# Designing a nanobody against a cyanobacterial TNase-like protein

How can a binder satisfy a surface where acidic side chains, an arginine, exposed backbone and hydrophobic patches lie close together? That is the problem at this site on a TNase-like domain-containing protein from Cyanobacteriota, where a group that suits one neighbor may repel the next. All structures and binding outcomes here come from computation, not experiment.

Target sequence: MGRWLWVGLMVVVLGWGGPAMAAPPLLQFFDGDNFALLQNGIKTKVTLACVGTPTLEAPGGRQARRALREALWGKPLSLRVLAKDAYGRLVAEVFAEENINRALVTQGIAHVDEPFRRECAAYFPP

Starting nanobody: DVQLVESGGGLVQPGGSLRLSCAASESTFSGYSMAWYRQGPGEQRELVAVIRKNGDTFYADSVKGRFTISRDNAKNMVYLLMSNLRPEDTAVYYCNRGGGNPWGQGTQVTVSS

Here is the predicted structure of the unmutated complex.
């Protein structure tokens, strides 16, 4: 087995930006469209771009948080960052085998963030 | 049902300030970005400012540095503090969560000498 084949078996993991054997990030879920990555001692907050979910206390809020956790848990993640807020939170599209932002809308868990529809049109056509 | 009530408009001189308020039901407000739009005479409705549920704000270039959007999640209220008002800010101002009917009646802001 060549060295590349060992790295190739880890290519799915290396698509996560590390040299071989980088630890996956820990995830903390706040609600249906907000979570955090803990990686290398740094906590990075992520908000799903172009969508929203009920607040945790509202009807459907805990269901939305569960749906996000189940969509991301145990899967390779990648982010396409659209913006960064003044507090360092990433506004991103989140991919876990599929586009999760879009999947949550299709499932009826999330709604399109309508004031940003023009900025989001490429990802949420009419 | 979506219920939104705008208030706080009025007549003000150039350079003056106004604070607009928007009252919403919990079901309208919770989990949504809230936005202010405005429509001048004979013009299309335009986006002025947005605030996401987590407090992130976005402004049209024409109002950056002069207007401040805020929200009070406990009271289901959205506000627009307008400072250094100009005649071109004259419009009916609407609060909405975007894209949806019905729109409220809005609140008139008139900036005139």
């Amino acid at each position: 087995m060549g060295r590349w084949l060992w790295v190739g078996l880890m290519v799915v993991v290396l698509g996560w930006g590390g040299p071989a054997m980088a630890a996956p990030p820990l995830l903390q879920f706040f609600d249906g469209d907000n979570f955090a990555l803990l990686q290398n001692g740094i906590k990075t907050k992520v908000t799903l771009a172009c969508v929203g979910t009920p607040t945790l206390e509202a009807p459907g809020g805990r269901q939305a948080r569960r749906a996000l956790r189940e969509a991301l848990w145990g899967k390779p993640l990648s982010l396409r960052v659209l913006a960064k807020d003044a507090y360092g939170r990433l506004v991103a599209e989140v991919f876990a085998e599929e586009n999760i932002n879009r999947a949550l809308v299709t499932q009826g868990i999330a709604h399109v963030d309508e004031p940003f529809r023009r900025e989001c049109a490429a990802y949420f056509p009419p | 049902d979506v219920q939104l009530v705008e208030s706080g408009g009025g007549l003000v001189q150039p350079g003056g300030s106004l604070r607009l308020s928007c009252a919403a039901s919990e079901s309208t407000f919770s989990g949504y970005s809230m936005a202010w739009y405005r429509q001048g005479p004979g013009e299309q409705r335009e986006l002025v400012a947005v605030i996401r549920k987590n407090g992130d704000t976005f402004y049209a270039d024409s109002v950056k540095g002069r207007f401040t959007i805020s929200r009070d999640n406990a009271k289901n209220m959205v506000y627009l503090l307008m400072s250094n008002l100009r005649p071109e800010d004259t419009a009916v101002y609407y609060c909405n969560r975007g894209g949806g009917n019905p729109w409220g009646q809005g609140t008139q802001v008139t900036v005139s000498s």

Residues are numbered sequentially along each chain, without an antibody numbering scheme. Each candidate makes one or more replacements in the baseline, the best nanobody so far. CDR1, CDR2 and CDR3 are its binding loops.

## 1. Lys53Ser

Problem: Lys53 in CDR2 forms salt bridges with target Asp31 and Asp33 and hydrogen bonds with target Thr53. Should Lys53Ser be a priority to make?

Solution: No, predicted binding falls sharply, and no reliable pose emerges. Short, neutral serine probably leaves the acidic pair without a partner.

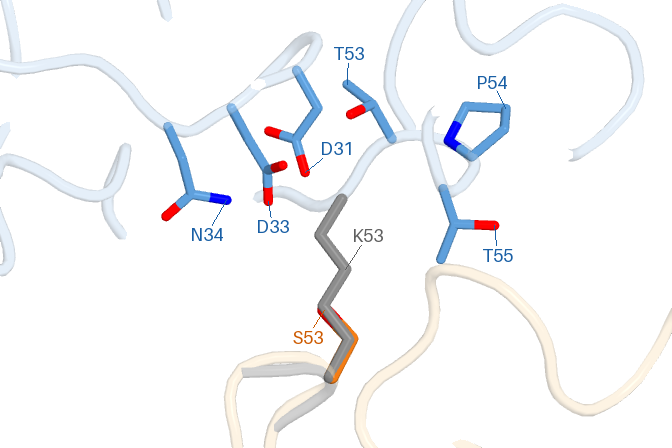
Lys53Ser overlaid on the baseline pose near target Asp31, Asp33 and Thr53, with the old side chain gray, the new one orange and target residues blue. The close-ups each come from a single predicted structure, whose polar contacts are dashed; the text follows the consensus of the predictions, so the two can differ.

## 2. Arg52Leu

Problem: Arg52 in CDR2 pairs with target Asp113, hydrogen-bonds to the backbone of Leu48 and Val51, and rests against Phe116. Report the expected outcome of Arg52Leu.

Solution: Binding is likely much impaired, and the binder's placement is uncertain. Leucine could suit the aromatic ring but cannot supply the charge or hydrogen bonds.

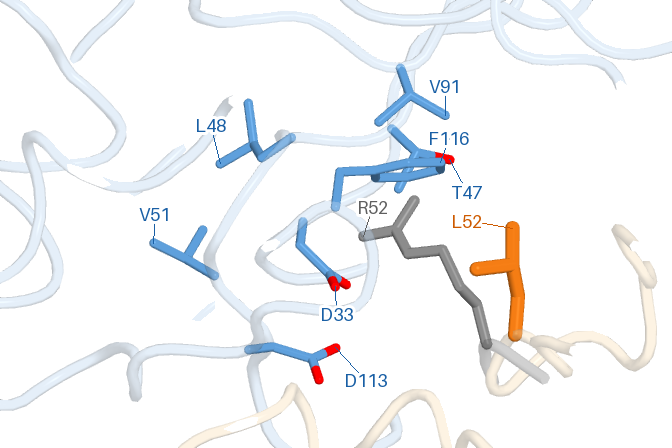
Arg52Leu near target Leu48, Val51, Asp113 and Phe116.

## 3. Gly31Arg + Arg52Leu

Problem: The backbone of Gly31 in CDR1 hydrogen-bonds to target His111, while Arg52 pairs with target Asp113. Does Gly31Arg + Arg52Leu hold the target more firmly?

Solution: No, far less firmly in the prediction, with no dependable pose. Arg52Leu is damaging enough alone, so this shows only that Gly31Arg does not rescue it.

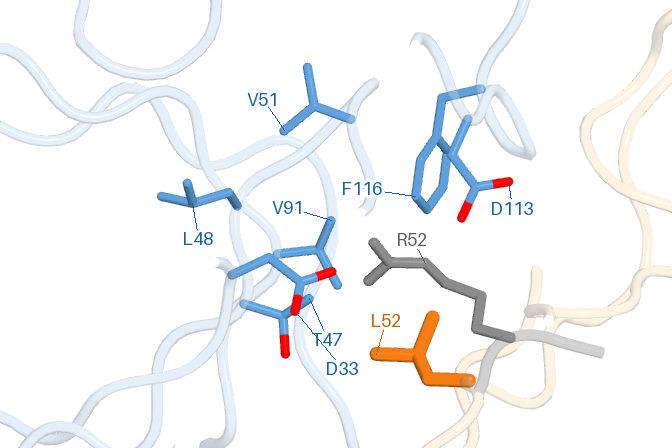
This candidate's Arg52Leu near target Val51, Asp113 and Phe116.

## 4. Ser33Arg + Phe58Pro

Problem: Ser33 in CDR1 hydrogen-bonds to target Asp113 and touches Pro115. Phe58 in CDR2 lies against target Phe116. Is Ser33Arg + Phe58Pro worth prioritizing?

Solution: No, expected binding drops steeply, and the complex cannot be modelled reliably. Arginine may crowd its site, while proline removes an aromatic contact and constrains the backbone. Either could be responsible.

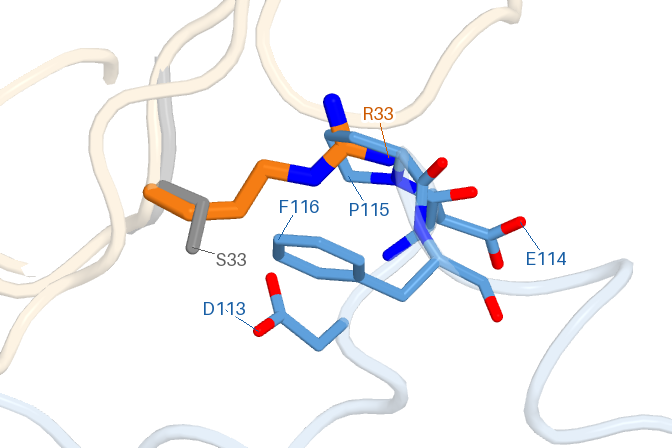
Ser33Arg overlaid on the baseline pose near target Asp113 and Pro115.

## 5. Tyr32Phe

Problem: Tyr32 in CDR1 packs against target His111. What outcome is expected from Tyr32Phe?

Solution: Binding is likely comparable, and the baseline stays. Phenylalanine keeps the same contact, suggesting that the hydroxyl contributes little.

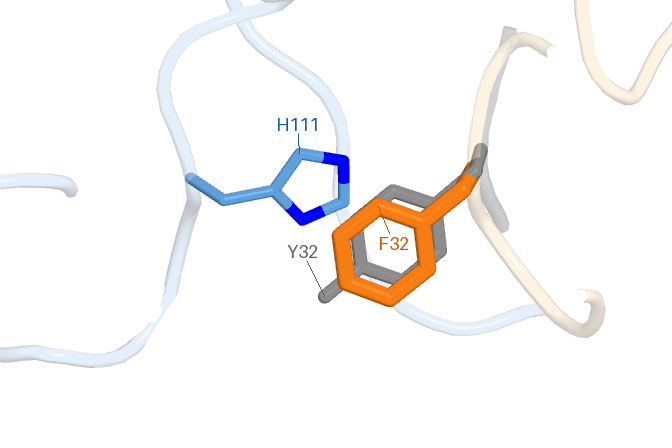
Tyr32Phe beside target His111.

## 6. Ala35Glu + Arg52Trp

Problem: Binder Ala35 touches target Pro115, and Arg52 engages target Asp113 and nearby backbone. Does Ala35Glu + Arg52Trp give a firmer hold?

Solution: No, the predicted hold is much weaker, with no trustworthy pose. Glutamate brings negative charge toward an acidic loop, and bulky tryptophan cannot form the salt bridge. Both may contribute.

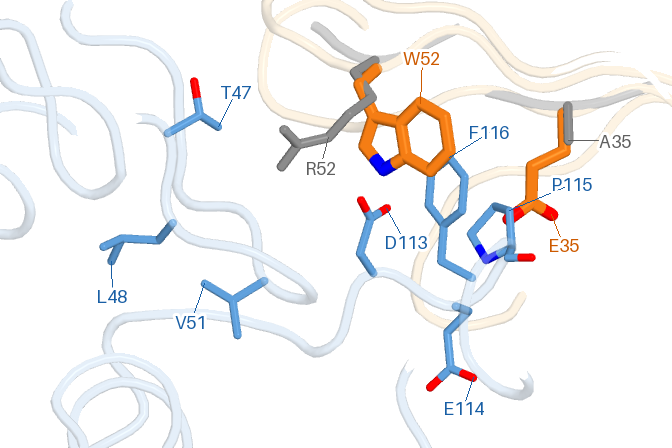
Ala35Glu + Arg52Trp overlaid on the baseline pose near target Asp113, Pro115 and Phe116.

## 7. Gly31Asp

Problem: Binder Gly31 meets target His111 through its backbone. Should Gly31Asp be prioritized?

Solution: No, computed binding falls greatly, and the pose is unresolved. The loop may need glycine's small size or flexibility, or the acidic site may disfavor another negative charge.

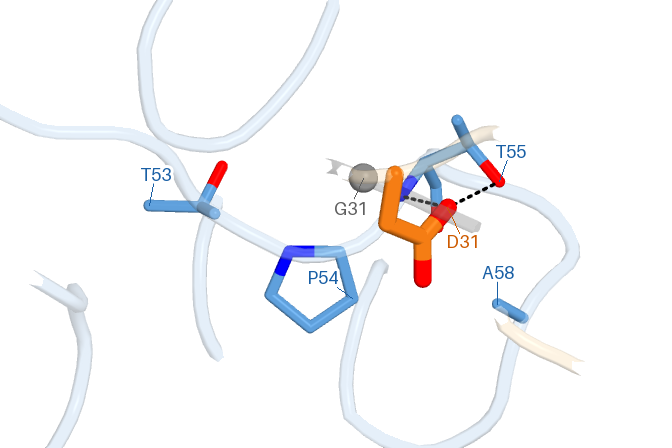
Gly31Asp near target Thr53, Pro54 and Thr55.

## 8. Ser30Pro + Gly98Ala

Problem: Ser30 in CDR1 hydrogen-bonds to target Thr55, and Gly98 in CDR3 grazes target Glu114 and Pro115. Report the expected outcome of Ser30Pro + Gly98Ala.

Solution: Binding is likely impaired. Ala98 packs against target Asp113 and Pro115, and binder Gly99 gains a backbone hydrogen bond with target Val112. However, Pro30 only brushes target Thr55, and Ser33 leaves target Pro115. These losses apparently outweigh the gains.

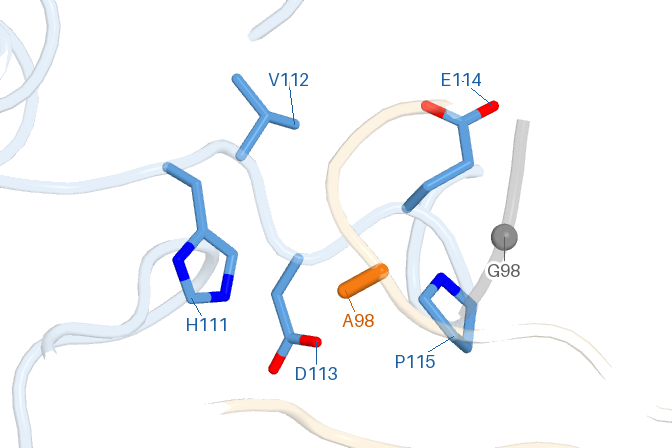
Gly98Ala near target Asp113 and Pro115, with the baseline overlaid on the new pose.

## 9. Asp56Asn

Problem: Asp56 in CDR2 forms a salt bridge with target Arg89 and sits against the like-charged Asp85. Does Asp56Asn leave the target more firmly bound?

Solution: Yes, much more firmly by prediction, and this becomes the baseline. Asn56 hydrogen-bonds to target Asp85. Binder Lys53 and Asn54 gain hydrogen bonds to the target's Pro54 backbone and Asn34, respectively. Relieving the repulsion seems worth more than the lost salt bridge.

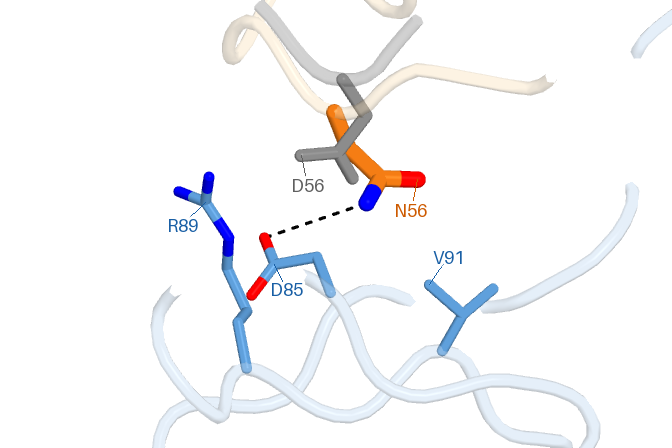
Asp56Asn near target Asp85, Arg89 and Val91.

## 10. Gly31Thr + Lys53His

Problem: Binder Gly31 bonds to target His111, and Lys53 bridges target Asp31 and Asp33. Does Gly31Thr + Lys53His deserve priority?

Solution: No, predicted binding declines sharply, without a credible pose. Histidine is shorter than lysine and mostly neutral, while threonine adds a branched side chain where there was none. Either may disrupt the fit.

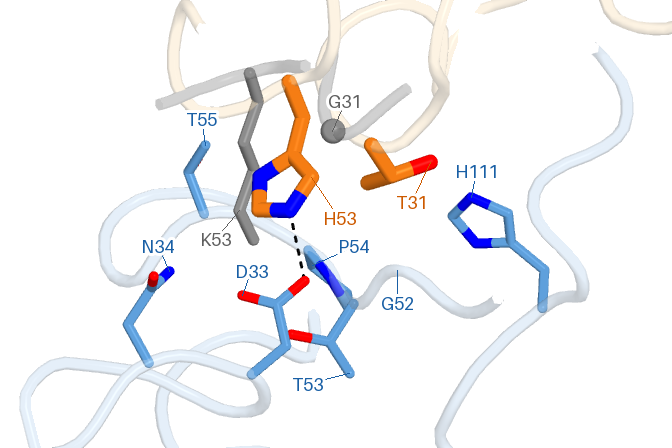
Gly31Thr + Lys53His near target Asp33, Thr53 and His111.

## 11. Lys53Arg + Phe58Asp

Problem: Binder Lys53 engages the target's acidic pair, and Phe58 contacts target Phe116. What is expected of Lys53Arg + Phe58Asp?

Solution: Binding is likely far poorer, and the pose is uncertain. Arginine keeps the charge but changes its shape, and aspartate is ill suited to an aromatic neighbor. This pairing cannot show whether arginine alone is tolerated.

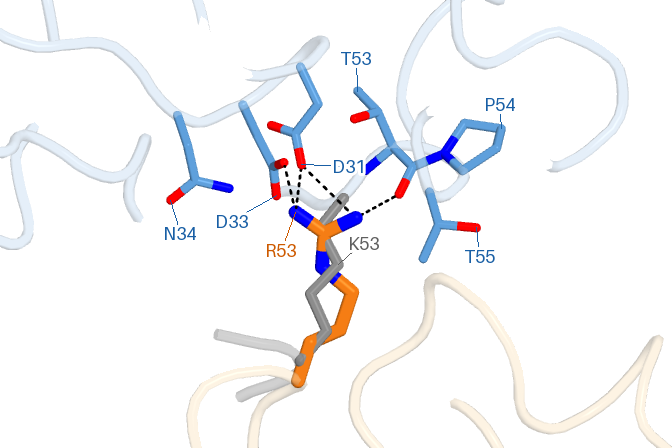
Lys53Arg near target Asp31, Asp33 and Thr53.

## 12. Ser33Thr + Gly98Arg

Problem: Binder Ser33 hydrogen-bonds to target Asp113, and Gly98 skims target Glu114. Does Ser33Thr + Gly98Arg tighten the hold?

Solution: No, the modelled hold is far weaker, with no convincing placement. Although threonine keeps a hydroxyl and arginine could complement the acids, both add bulk that may not fit.

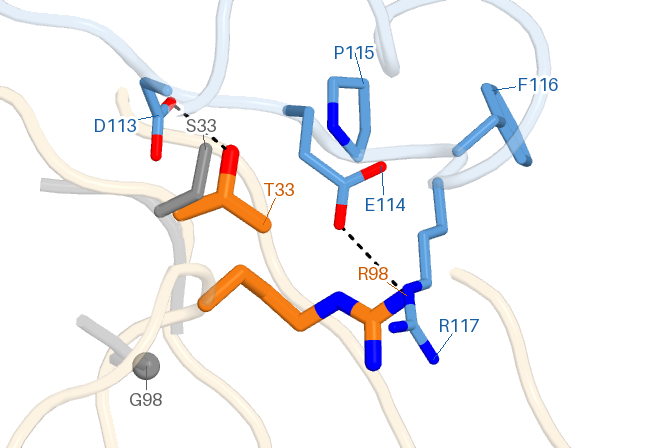
Ser33Thr + Gly98Arg near target Asp113, Glu114 and Pro115.

## 13. Phe58Tyr + Arg97Gln

Problem: Binder Phe58 rests on target Phe116, while Arg97 in CDR3 lightly touches target Glu114 and Pro115. Should Phe58Tyr + Arg97Gln be prioritized?

Solution: No, expected binding falls substantially. Both new residues keep these contacts, though binder Asn56 loses its hydrogen bond to target Asp85. The contacts do little to explain so large a drop; the added hydroxyl or lost positive charge may matter.

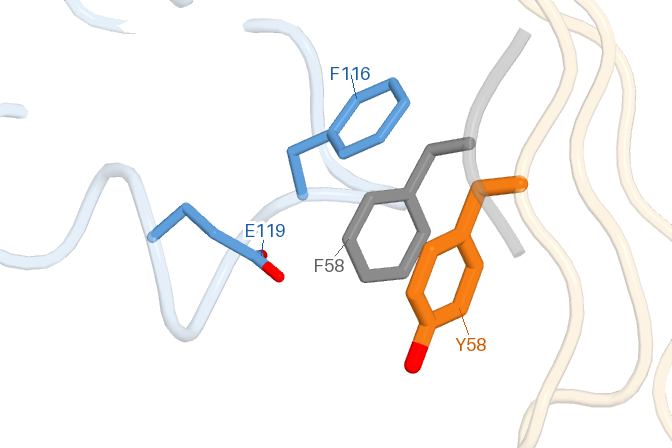
Phe58Tyr near target Phe116 and Glu119.

## 14. Arg52Lys + Asn54Arg

Problem: In this baseline, Arg52 pairs with target Asp113 and touches Val91 and Phe116. Asn54 in CDR2 hydrogen-bonds to target Asn34 and Thr47 and touches Arg89. Report the expected outcome of Arg52Lys + Asn54Arg.

Solution: Binding is likely improved, making this the baseline. Lys52 keeps the salt bridge, packs against target Thr47 and Phe116, and hydrogen-bonds to the Leu48 and Val51 backbone. Arg54 lies against target Phe30 and Asn34, and its backbone bonds to Arg89. Binder Asn56 and Phe58 also reach target Val91 and Ala83, respectively. Broader packing with the salt bridge intact may explain the pair's gain.

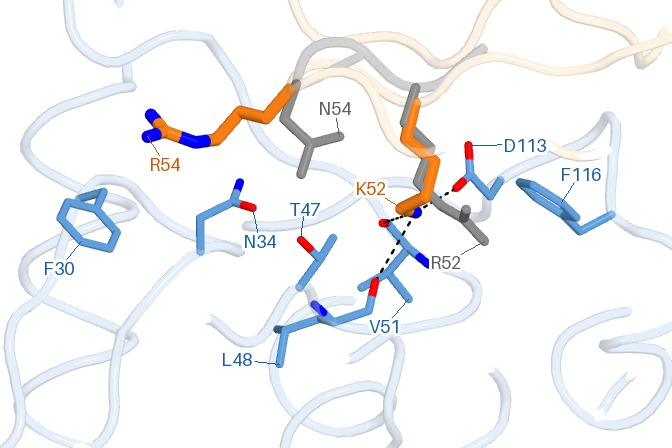
Arg52Lys + Asn54Arg near target Phe30, Asn34, Asp113 and Phe116.

## 15. Gly55Asp + Phe58Ser

Problem: Gly55 in CDR2 grazes target Arg89, and Phe58 now contacts target Trp4, Trp6, Ala83, Val91 and Phe116. Does Gly55Asp + Phe58Ser bind more firmly?

Solution: No, much less firmly in the model. The pose shifts, Asp55 finds no lasting partner, and Ser58 retains only target Phe116. CDR1 makes new contacts around target Pro54 and Thr55, but binder Tyr32, Ala35 and Val50 lose packing. Removing the ring plausibly loosens the interface, though Asp55 may contribute.

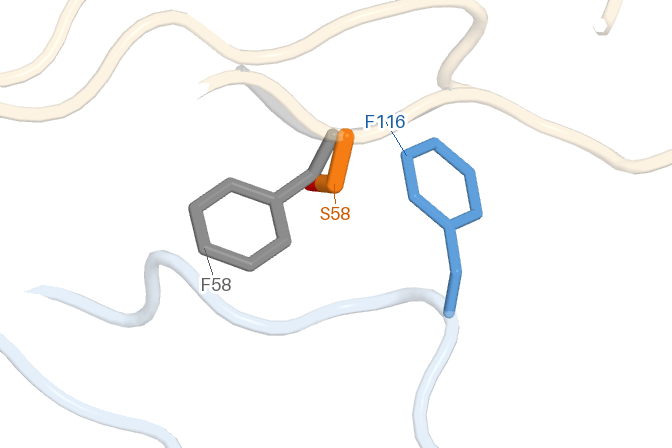
Phe58Ser near target Phe116, with the baseline overlaid on the new pose.

## 16. Phe58Asn

Problem: Binder Phe58 occupies the hydrophobic patch around target Phe116. Is Phe58Asn a priority?

Solution: No, predicted binding drops greatly. The pose moves, and Asn58 has no stable contact. Binder Leu47 meets target Phe116, but Lys52 loses its contacts with target Phe116 and Leu48, and Ala35 leaves target Pro115. This lone replacement suggests that the ring helps seat the whole binder.

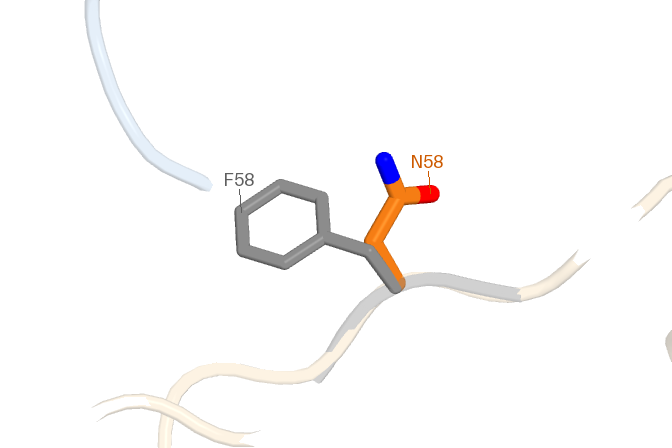
Phe58Asn, with the baseline overlaid on the new pose.

## 17. Ser33His

Problem: Binder Ser33 hydrogen-bonds to target Asp113. Report the expected outcome of Ser33His.

Solution: Binding is likely severely impaired, and no reliable complex emerges. Histidine can donate a hydrogen bond, but its ring is probably too large, consistent with the other enlargements tried here.

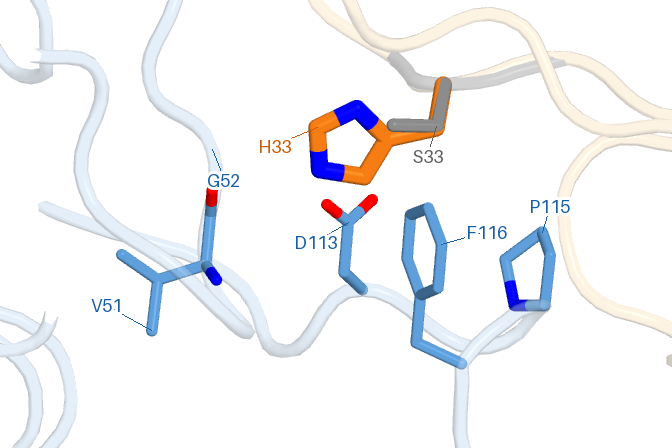
Ser33His overlaid on the baseline pose near target Asp113, Pro115 and Phe116.

## 18. Asn56Met + Gly99Lys

Problem: Binder Asn56 touches target Val91, and Gly99 in CDR3 brushes target Glu114. Does Asn56Met + Gly99Lys hold the target more firmly?

Solution: Yes, more firmly as predicted, and it becomes the baseline. Met56 packs along target Asp85, Arg89 and Val91. Lys99 lies against target Glu114 and bonds to it through its own backbone. The added contact apparently outweighs Lys52's lost hydrogen bonds to target Leu48 and Val51, though neither replacement can be credited alone.

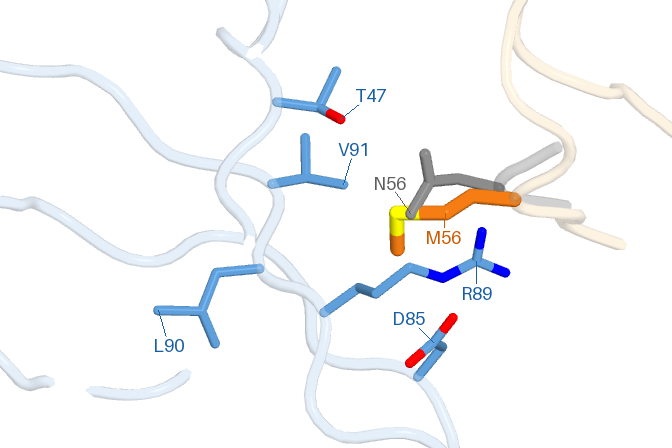
Asn56Met near target Asp85, Arg89 and Val91.

## 19. Lys52Arg + Met56Asp

Problem: Binder Lys52 pairs with target Asp113 and touches Thr47 and Phe116, while Met56 spans target Asp85, Arg89 and Val91. Should Lys52Arg + Met56Asp be prioritized?

Solution: No, expected binding falls. Arg52 bonds to the target's Leu48 and Val51 backbone, and Ser30 to target Thr55. Asp56 pairs with target Arg89 but again sits beside Asp85. Binder Arg54 leaves target Phe30 and approaches the like-charged Arg89, while Phe58 loses target Ala83. Repulsion and reduced packing probably outweigh the regained bonds.

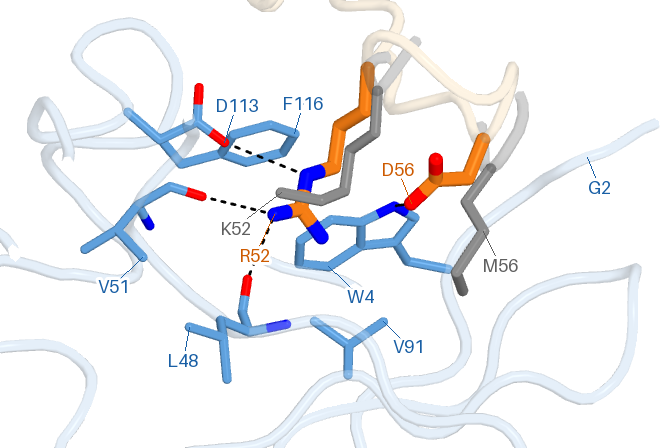
Lys52Arg + Met56Asp near target Val51, Val91, Asp113 and Phe116.

## What the target wants

The best design is candidate 18, which carries Arg52Lys + Asn54Arg + Asp56Met + Gly99Lys relative to the start. It is predicted to bind far better, with a confidently modelled interface.

Final nanobody: DVQLVESGGGLVQPGGSLRLSCAASESTFSGYSMAWYRQGPGEQRELVAVIKKRGMTFYADSVKGRFTISRDNAKNMVYLLMSNLRPEDTAVYYCNRGKGNPWGQGTQVTVSS

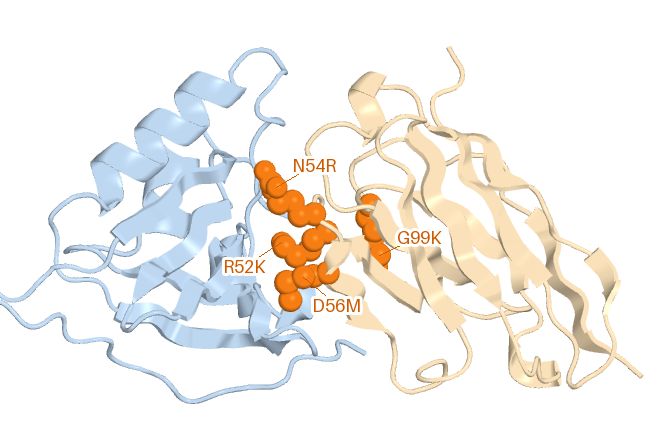
The final complex, with the target pale blue, the binder pale orange and side chains that differ from the start as orange spheres.

The predictions favor an interface centered on CDR2. Binder position 52 needs a long, positive side chain for target Asp113, and Lys53 serves target Asp31 and Asp33. Phe58 covers the patch around target Phe116, with Val50 and Ala35 packing on neighboring Pro115. Position 56 does better uncharged, as asparagine or methionine, beside target Asp85.

Arg54, which in the final model pairs with target Asp31 and rests on Phe30, is favored as part of a paired replacement, as is Lys99 against target Glu114. In CDR1, the predictions favor keeping Gly31 and Ser33 small, and accept either tyrosine or phenylalanine at position 32 against target His111.

They disfavor losing the positive charge at binder position 52 or 53, placing an acid at 31 or 56, enlarging Ser33, and exchanging Phe58 for a small polar residue.